User: The target is the sulfur carrier protein ThiS from Chloroflexota: MSIIEIERCKQLILNVTINGELRQFSKEILLPELLKNLGVNERFIAIAYNGSVLRREEIGSVTLKDGDILELVRPVGGG

The starting antibody Fv, numbered sequentially along each chain, is: VH: QVQLQESGPGLVEPSGTLSLTCAVSGGSIGDGDILTWVRQTPGTGLEWIGEIYLDGSTYYNPSLKSRVTISVDKSKNQFSLKLSSVIAADTAAYYCARVIPGREIKYYWGQGTLVTVSS VL: DIQMTQSPSSLSASVGDRVSITCRASQNVFKSLNWYQQKPGKAPKLLINAASTLQSGVPSRVSGSGSGTDFTLTISSLQSEDFATYYCQQNNSTPVTFGQGTKVEIK

Predicted complex (target, then binder):
């Protein structure tokens, strides 16, 4: 079995830190999919991705990479 | 208590522009608020038109996308709907709604306003 | 677009009856499903958010259940103020979509 074939058989492990806690995923994942896996409706969350606060329109275009850091918080609502 | 009130012309000529404003009272619009327009036609159910956030993000029903603009004016505590090139099928009761995020998600609706498309 | 289909389209019931309304989504909406009550001439009133979370001021005889594609609103003992039209709504994906409504009428 070649090195390339061994790496193709390797299960992808994505290490993402979410609110300070390490989480592991078995495949590359879009941010909306990650939020669904966490039971989170993206309409009701605010997100900092690697230190930068995402605009709502940006959420759908983020693909998580190994080592990414997410901070998920309740957004500031009006009075 | 938070209140929403729609205002605007109740009669619009075909091919004209439907223009409504939702005035929010009893509290300030916040960054995470979801500011929504929904309509209901006689004989049909509820139809989501679209929504806007204070960060400028907008989402529109694809069935209306080319004709719809939703905007927000935080300084006036108001948000607006414009629907261009109106036809008879756009005759409906129009509602504004505001969803306030938090531990408890709160939903507020205006009373609704009837807009008729007729010459 | 996610299509929401309610059953039945109408029902007749008496005060004290247990009634159930179902809502089926054409795609997985997880728990992102709301239930509204609407009376003639009034705006919809949210009863249930996130499939099962009861809004403040809604009586405990009203409950919601389900996840994924199949959801149920139940009123365990119908009262006179419960005669209205009920709508489900998914807010998992845009466009946000509503069911066609279920009218609950007095028998």
């Amino acid at each position: 079995m070649s090195i390339i074939e061994i790496e193709r058989c390797k299960q992808l492990i994505l290490n993402v830190t979410i609110n300070g806690e390490l989480r592991q995923f078995s495949k590359e994942i879009l941010l909306p999919e990650l939020l669904k896996n966490l039971g989170v409706n993206e309409r009701f969350i605010a997100i900092a991705y690697n230190g930068s606060v995402l605009r709502r329109e940006e959420i759908g275009s983020v693909t998580l990479k190994d080592g990414d850091i997410l901070e998920l918080v309740r957004p500031v609502g009006g009075g | 208590q938070v209140q929403l009130q729609e205002s605007g012309p109740g009669l619009v000529e075909p091919s004209g522009t439907l223009s409504l404003t939702c005035a929010v009272s009893g509290g300030s619009i916040g960054d995470g608020d979801i500011l929504t327009w929904v309509r209901q036609t006689p004989g049909t159910g509820l139809e989501w038109i679209g929504e806007i956030y204070l960060d400028g993000s907008t989402y529109y029903n694809p069935s209306l996308k080319s004709r719809v603009t939703i905007s927000v004016d935080k300084s006036k505590n108001q948000f607006s709907l414009k629907l261009s090139s109106v036809i008879a099928a756009d005759t409906a009761a129009y509602y504004c709604a505001r969803v306030i995020p938090g531990r408890e998600i709160k939903y507020y609706w205006g009373q609704g306003t009837l807009v008729t498309v007729s010459s | 677009d996610i299509q929401m289909t309610q059953s039945p389209s109408s029902l007749s019931a008496s005060v004290g009856d247990r009634v159930s309304i179902t809502c089926r989504a054409s795609q997985n909406v997880f728990k992102s499903l709301n239930w509204y009550q609407q009376k003639p001439g009034k705006a919809p009133k949210l009863l249930i958010n996130a499939a099962s979370t009861l809004q403040s001021g809604v009586p405990s005889r009203v409950s919601g259940s389900g996840s994924g594609t199949d959801f149920t609103l139940t009123i365990s003992s119908l009262q006179s103020e419960d005669f209205a039209t009920y709508y489900c709504q998914q807010n998992n994906s845009t466009p946000v979509t509503f069911g066609q409504g279920t009218k609950v009428e007095i028998k």

Advisor: However plausible they look, the structures and binding effects that follow are all computed, not measured.

User: What does VH S28Y + VH G32V do? These CDR-H1 residues form backbone hydrogen bonds with target G79 and V76, respectively.

Advisor: Predicted affinity decreases sharply from the start, and no reliable binding mode emerges. Larger side chains may distort the loop where it meets the target's tail, but either mutation could be responsible.

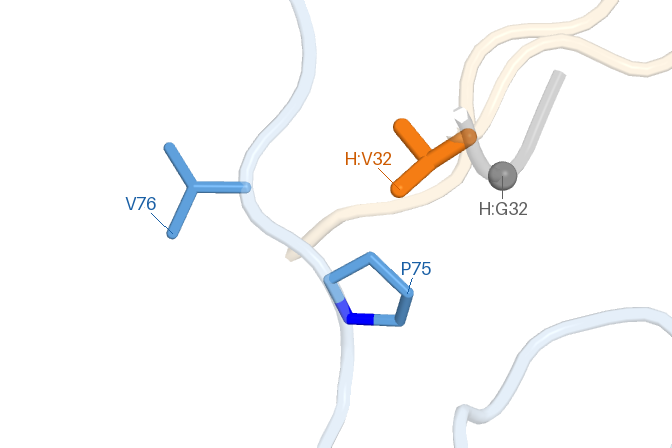
VH G32V near target P75 and V76, with the old side chain gray, the new one orange and target residues blue. The close-ups each come from a single predicted structure, whose polar contacts are dashed; the text counts only contacts that most of the models share.

User: What about VH G30R + VL N92Y? The glycine grazes target V76 to G78, and the asparagine hydrogen-bonds to target K36.

Advisor: This mutant is far inferior by the score, and its placement is uncertain. Arginine may crowd the tail, or tyrosine may be a poor substitute for the small polar partner of K36.

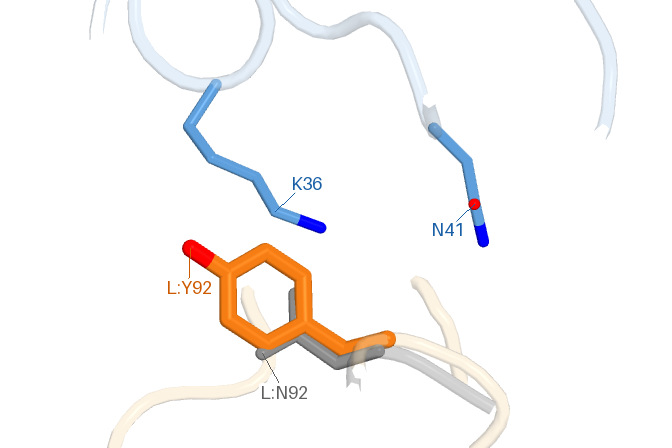
VL N92Y overlaid on the starting pose, with target K36 and N41.

User: And VL N91D + VL V96Q? In CDR-L3, N91 hydrogen-bonds to target N41, while V96 only brushes target R43.

Advisor: Predicted affinity increases, making this the incumbent. VL D91 keeps the bonds to N41 and adds packing and a salt bridge with R43, while VL Q96 stays marginal. The charge pair probably outweighs the loss of the VH D31 and G32 backbone bonds to target V76, though neither mutation is tested alone.

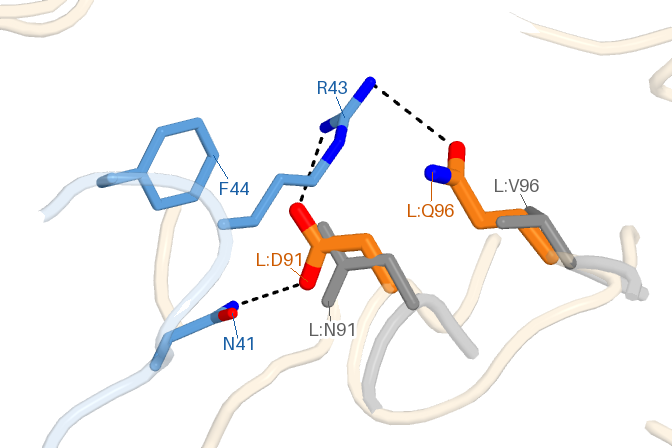
VL N91D + VL V96Q beside target N41, R43 and F44.

User: On that incumbent, how does VH S28N + VL D91F fare? S28 has its backbone bond to target G79, and D91 engages target N41 and R43.

Advisor: It is much inferior by the score, with no dependable pose. Phenylalanine cannot form a salt bridge or side-chain hydrogen bonds, a plausible cause, although the VH mutation may contribute.

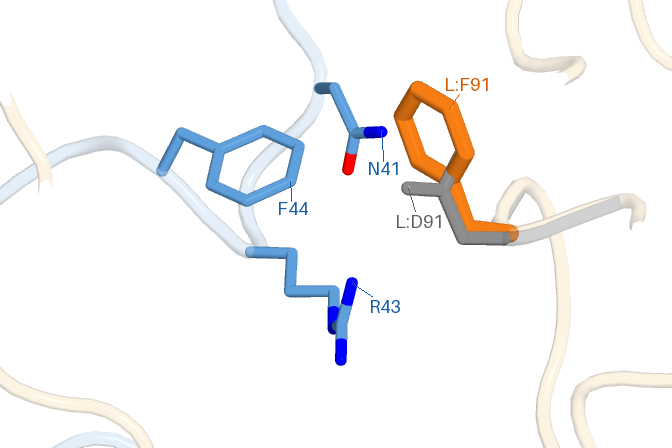
VL D91F overlaid on the incumbent's pose, with target N41, R43 and F44.

User: Take VH D55N + VH G102P. D55, in CDR-H2, rests against target R55 and hydrogen-bonds to it and the R56 backbone. G102, in CDR-H3, skims target R74 and P75.

Advisor: A large decrease in predicted affinity follows, and the complex cannot be modelled with confidence. Removing a negative charge beside arginines could hurt, as could constraining the loop with proline.

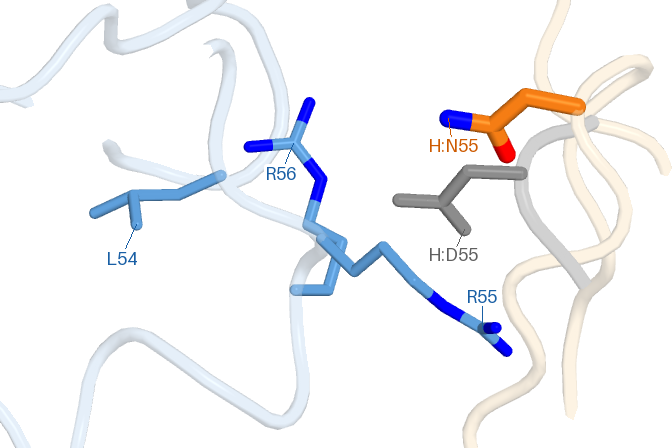
VH D55N with target L54, R55 and R56.

User: What of VH D55I + VL D91W, replacing the aspartates at target R55 and R56 and at target N41 and R43?

Advisor: By the score it is far inferior, again without a trustworthy structure. Hydrophobic side chains presumably suit these polar, positively charged sites poorly.

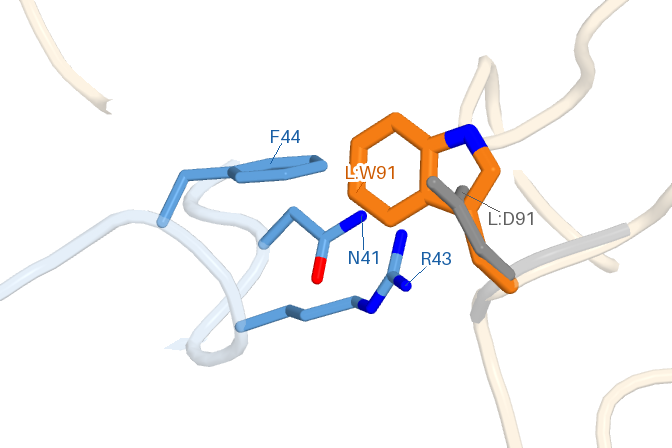
VL D91W overlaid on the incumbent's pose, with target N41, R43 and F44.

User: How about VH T58H + VH P101M? The T58 backbone bonds to target E57, while P101 lies against target P75 and shares a backbone bond with G77.

Advisor: Predicted affinity decreases. Those contacts survive and VH M101 also reaches target F44, but VH R98 loses its hydrogen bond to target G79. Proline's rigidity may help position CDR-H3 along the tail, though the histidine could also matter.

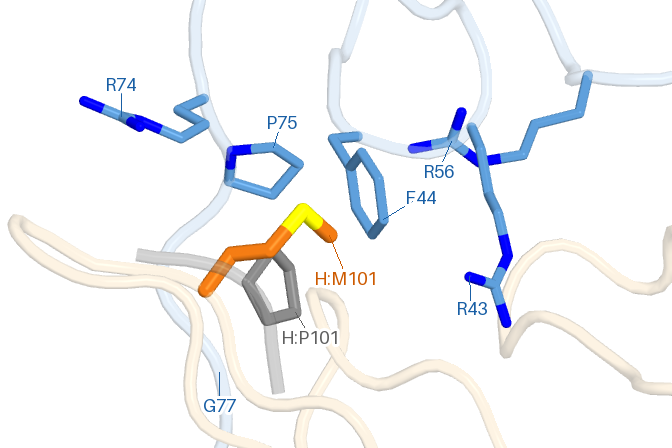
VH P101M among target R43, F44, R56, R74, P75 and G77.

User: And VH Y53R + VH T58A? Y53 leans on target R56, and T58 has that bond to target E57.

Advisor: The mutant is inferior by the score. VH R53 still packs against R56 and bonds to the target R43 backbone, but its positive charge sits near both arginines, suggesting repulsion. VH A58 loses steady contact, and VH D55 and S57 lose their bonds to the R56 and E57 backbones.

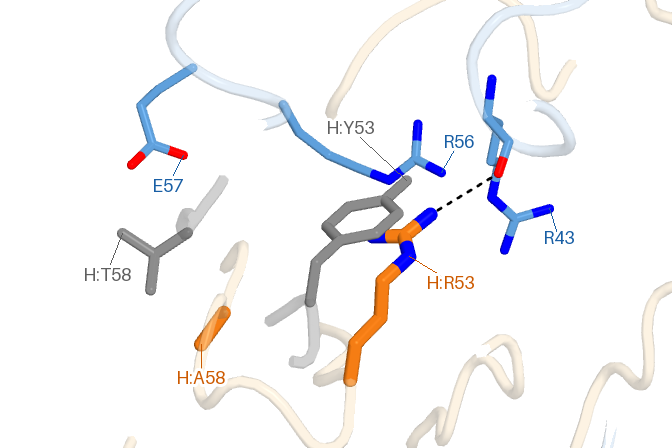
VH Y53R + VH T58A with target R43, R56 and E57.

User: What happens with VL S32D + VL Q96L? S32, in CDR-L1, hydrogen-bonds to target N41, and Q96 is at the fringe of target R43.

Advisor: Predicted affinity increases, and the incumbent now carries both mutations. VL D32 trades the hydrogen bond for packing against N41 and a salt bridge with target K36, while VL L96 remains peripheral. Better charge matching is a likely reason, but leucine may share the credit.

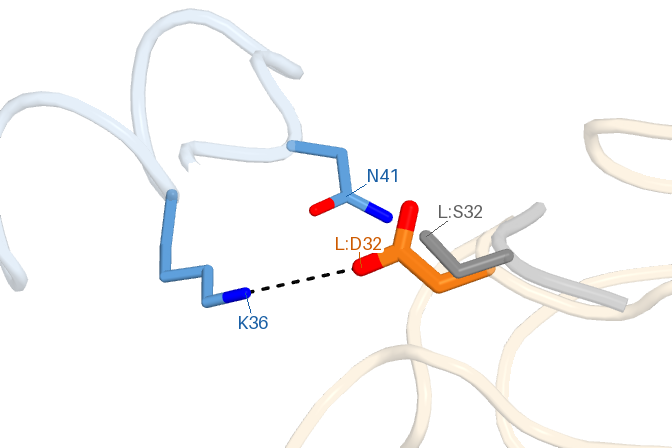
VL S32D beside target K36 and N41.

User: Consider VH D55W + VH R98Y. D55 holds target R55 and R56, and R98 bonds to the target G79 backbone.

Advisor: The result is far inferior by the score. VH W55 hardly reaches R55, VH Y98 has no lasting contact, and VH D33 loses its bond to target G78. A new bond from VH S57 to target E57 apparently cannot offset weakening both sites.

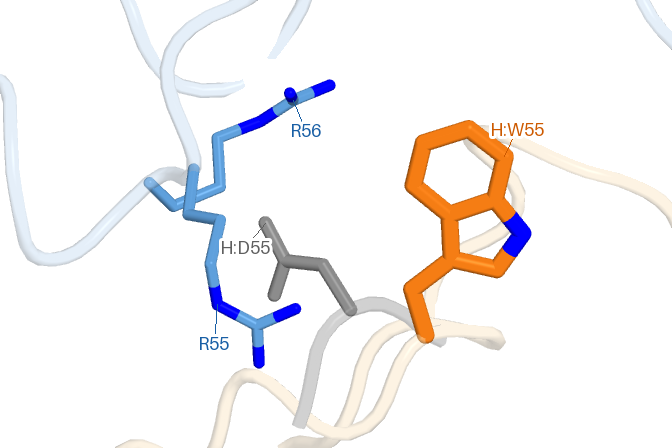
VH D55W with target R55 and R56.

User: What about VH S57N + VL F30N? S57 nestles against target R56 and E57 and bonds to the E57 backbone. F30 lies against target K36.

Advisor: Predicted affinity decreases steeply. VH N57 hydrogen-bonds to E57 but loses the packing and backbone bond, while VL N30 bonds to the K36 backbone. VH S28, D33 and D55 also lose bonds to the target. The larger residue at VH 57 may unseat the heavy chain, though this pair cannot establish that.

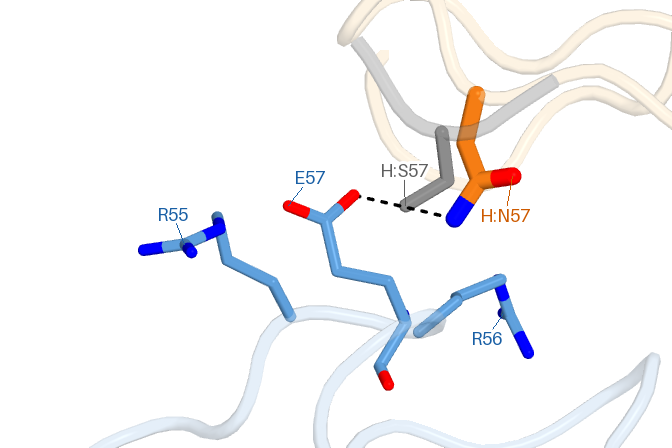
VH S57N with target R55, R56 and E57.

User: And VH G30A + VL F30Y? The glycine is just within reach of target G77 and G78, and the phenylalanine contacts target K36.

Advisor: Predicted affinity is essentially unchanged, so the incumbent stays. VL Y30 preserves the aromatic packing, and VH A30 remains marginal. VH P101 gains contact with target F44 while VH S28, D33 and R98 lose their bonds to the tail, so the contacts do not readily explain the tie.

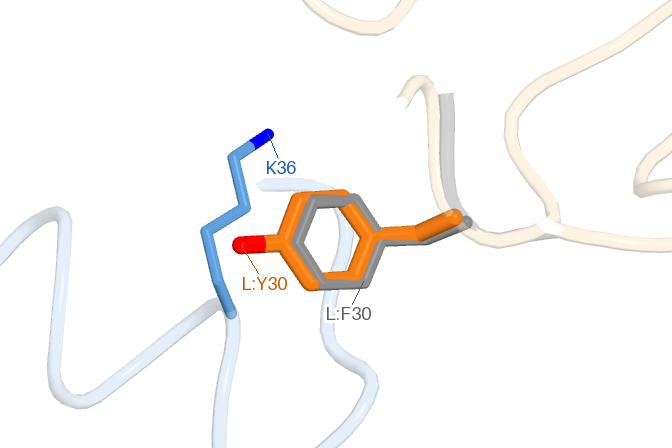
VL F30Y beside target K36.

User: How does VH Y53W + VH G56A do? Y53 sits against target R56, and G56 lightly touches target R55 and E57.

Advisor: It is markedly inferior by the score. VH W53 packs against both target R43 and R56, but VH A56 makes no stable contact and VH D55 loses its hold on R55 and R56. A bulkier ring or the loss of glycine's flexibility may reshape CDR-H2.

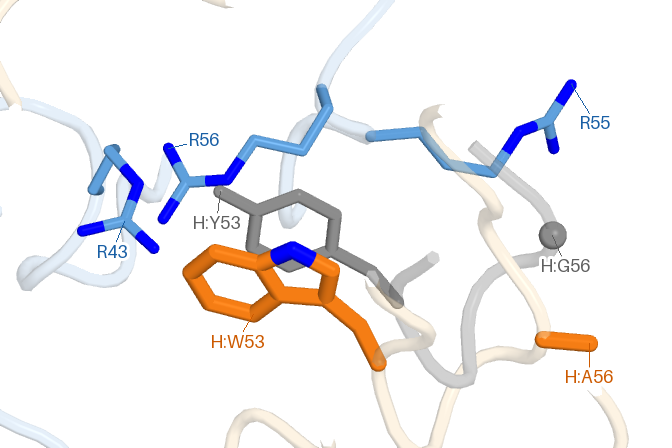
VH Y53W + VH G56A with target R43, R55 and R56.

User: What does VH D31S + VL D91R give? D31 now only grazes target P75 and G77. D91 bonds to target N41, packs against R43 and F44, and forms the R43 salt bridge.

Advisor: A large decrease in predicted affinity, with no settled pose. Charge reversal beside R43 is the likely cause. Like the aromatic replacements, it removes the salt bridge, although each comes with another mutation.

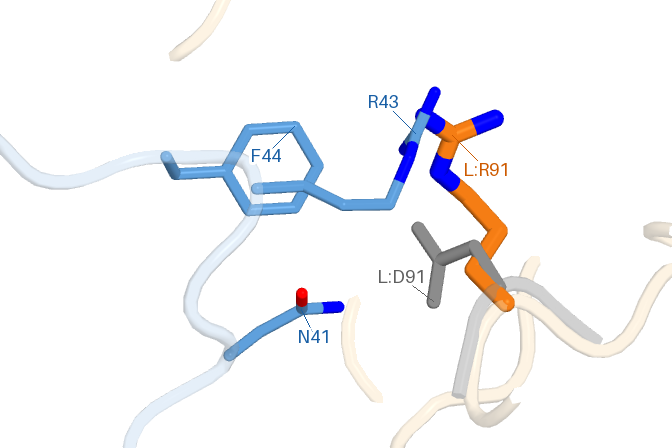
VL D91R overlaid on the incumbent's pose, with target N41, R43 and F44.

User: And VH I29F + VL F30N? I29 has only glancing contact with target G78, while F30 packs against target K36.

Advisor: This mutant is superior by the score and becomes the incumbent. VL N30 bonds to the K36 backbone and VL S93 gains a bond to K36, although VL D32 loses its salt bridge. VH F29 stays marginal, yet VH D31 and G32 regain their backbone bonds to target V76, so it may act through loop shape. VL F30N also appears in the poor VH S57N mutant, which suggests the partner mutation matters.

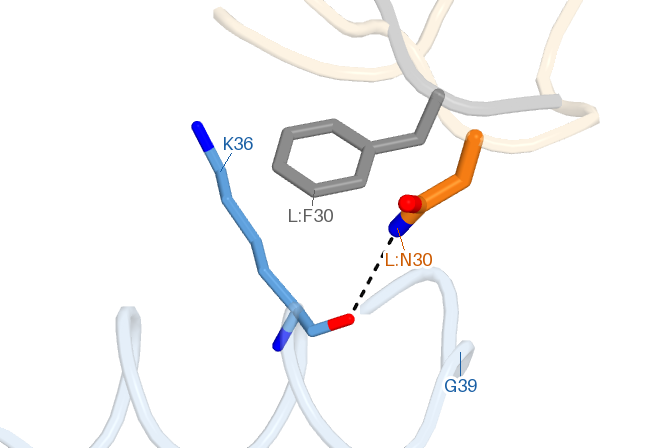
VL F30N with target K36 and G39.

User: Which design is best overall?

Advisor: The incumbent, carrying VH I29F + VL F30N + VL S32D + VL N91D + VL V96L, is far superior to the start by the score, with moderate confidence in its interface.

Its sequence is: VH: QVQLQESGPGLVEPSGTLSLTCAVSGGSFGDGDILTWVRQTPGTGLEWIGEIYLDGSTYYNPSLKSRVTISVDKSKNQFSLKLSSVIAADTAAYYCARVIPGREIKYYWGQGTLVTVSS VL: DIQMTQSPSSLSASVGDRVSITCRASQNVNKDLNWYQQKPGKAPKLLINAASTLQSGVPSRVSGSGSGTDFTLTISSLQSEDFATYYCQQDNSTPLTFGQGTKVEIK

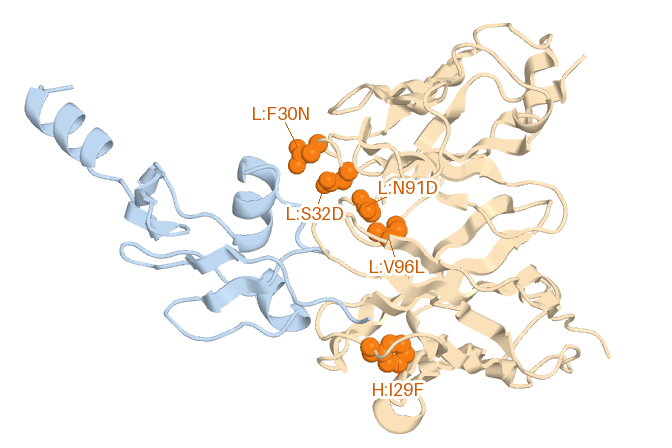
The final complex, with the target pale blue, the binder pale orange and side chains that differ from the start as orange spheres.

User: What does this target want from a binder?

Advisor: The predictions favor acidic residues facing its arginines: VL D91 and VH E51 at target R43, and VH D55 at R55 and R56. Around that aspartate, they favor keeping VH Y53, G56 and a small serine at VH 57. Target K36 suits polar partners such as VL N30, N92 and S93, though an aromatic at VL 30 is tolerated, and VL D32 packs against target N41.

Target F44 takes hydrophobic packing from VH I34, V99 and I105. The glycine-rich tail is held mainly through its backbone, by VH S28, D31, G32, D33 and R98, with VH I100 and P101 packed alongside.

The predictions argue against positive charge near target R43 and R56, replacing VL D91 or VH D55, and enlarging VH S28 or G32. Since every mutant pairs two mutations, these single-position preferences remain inferences.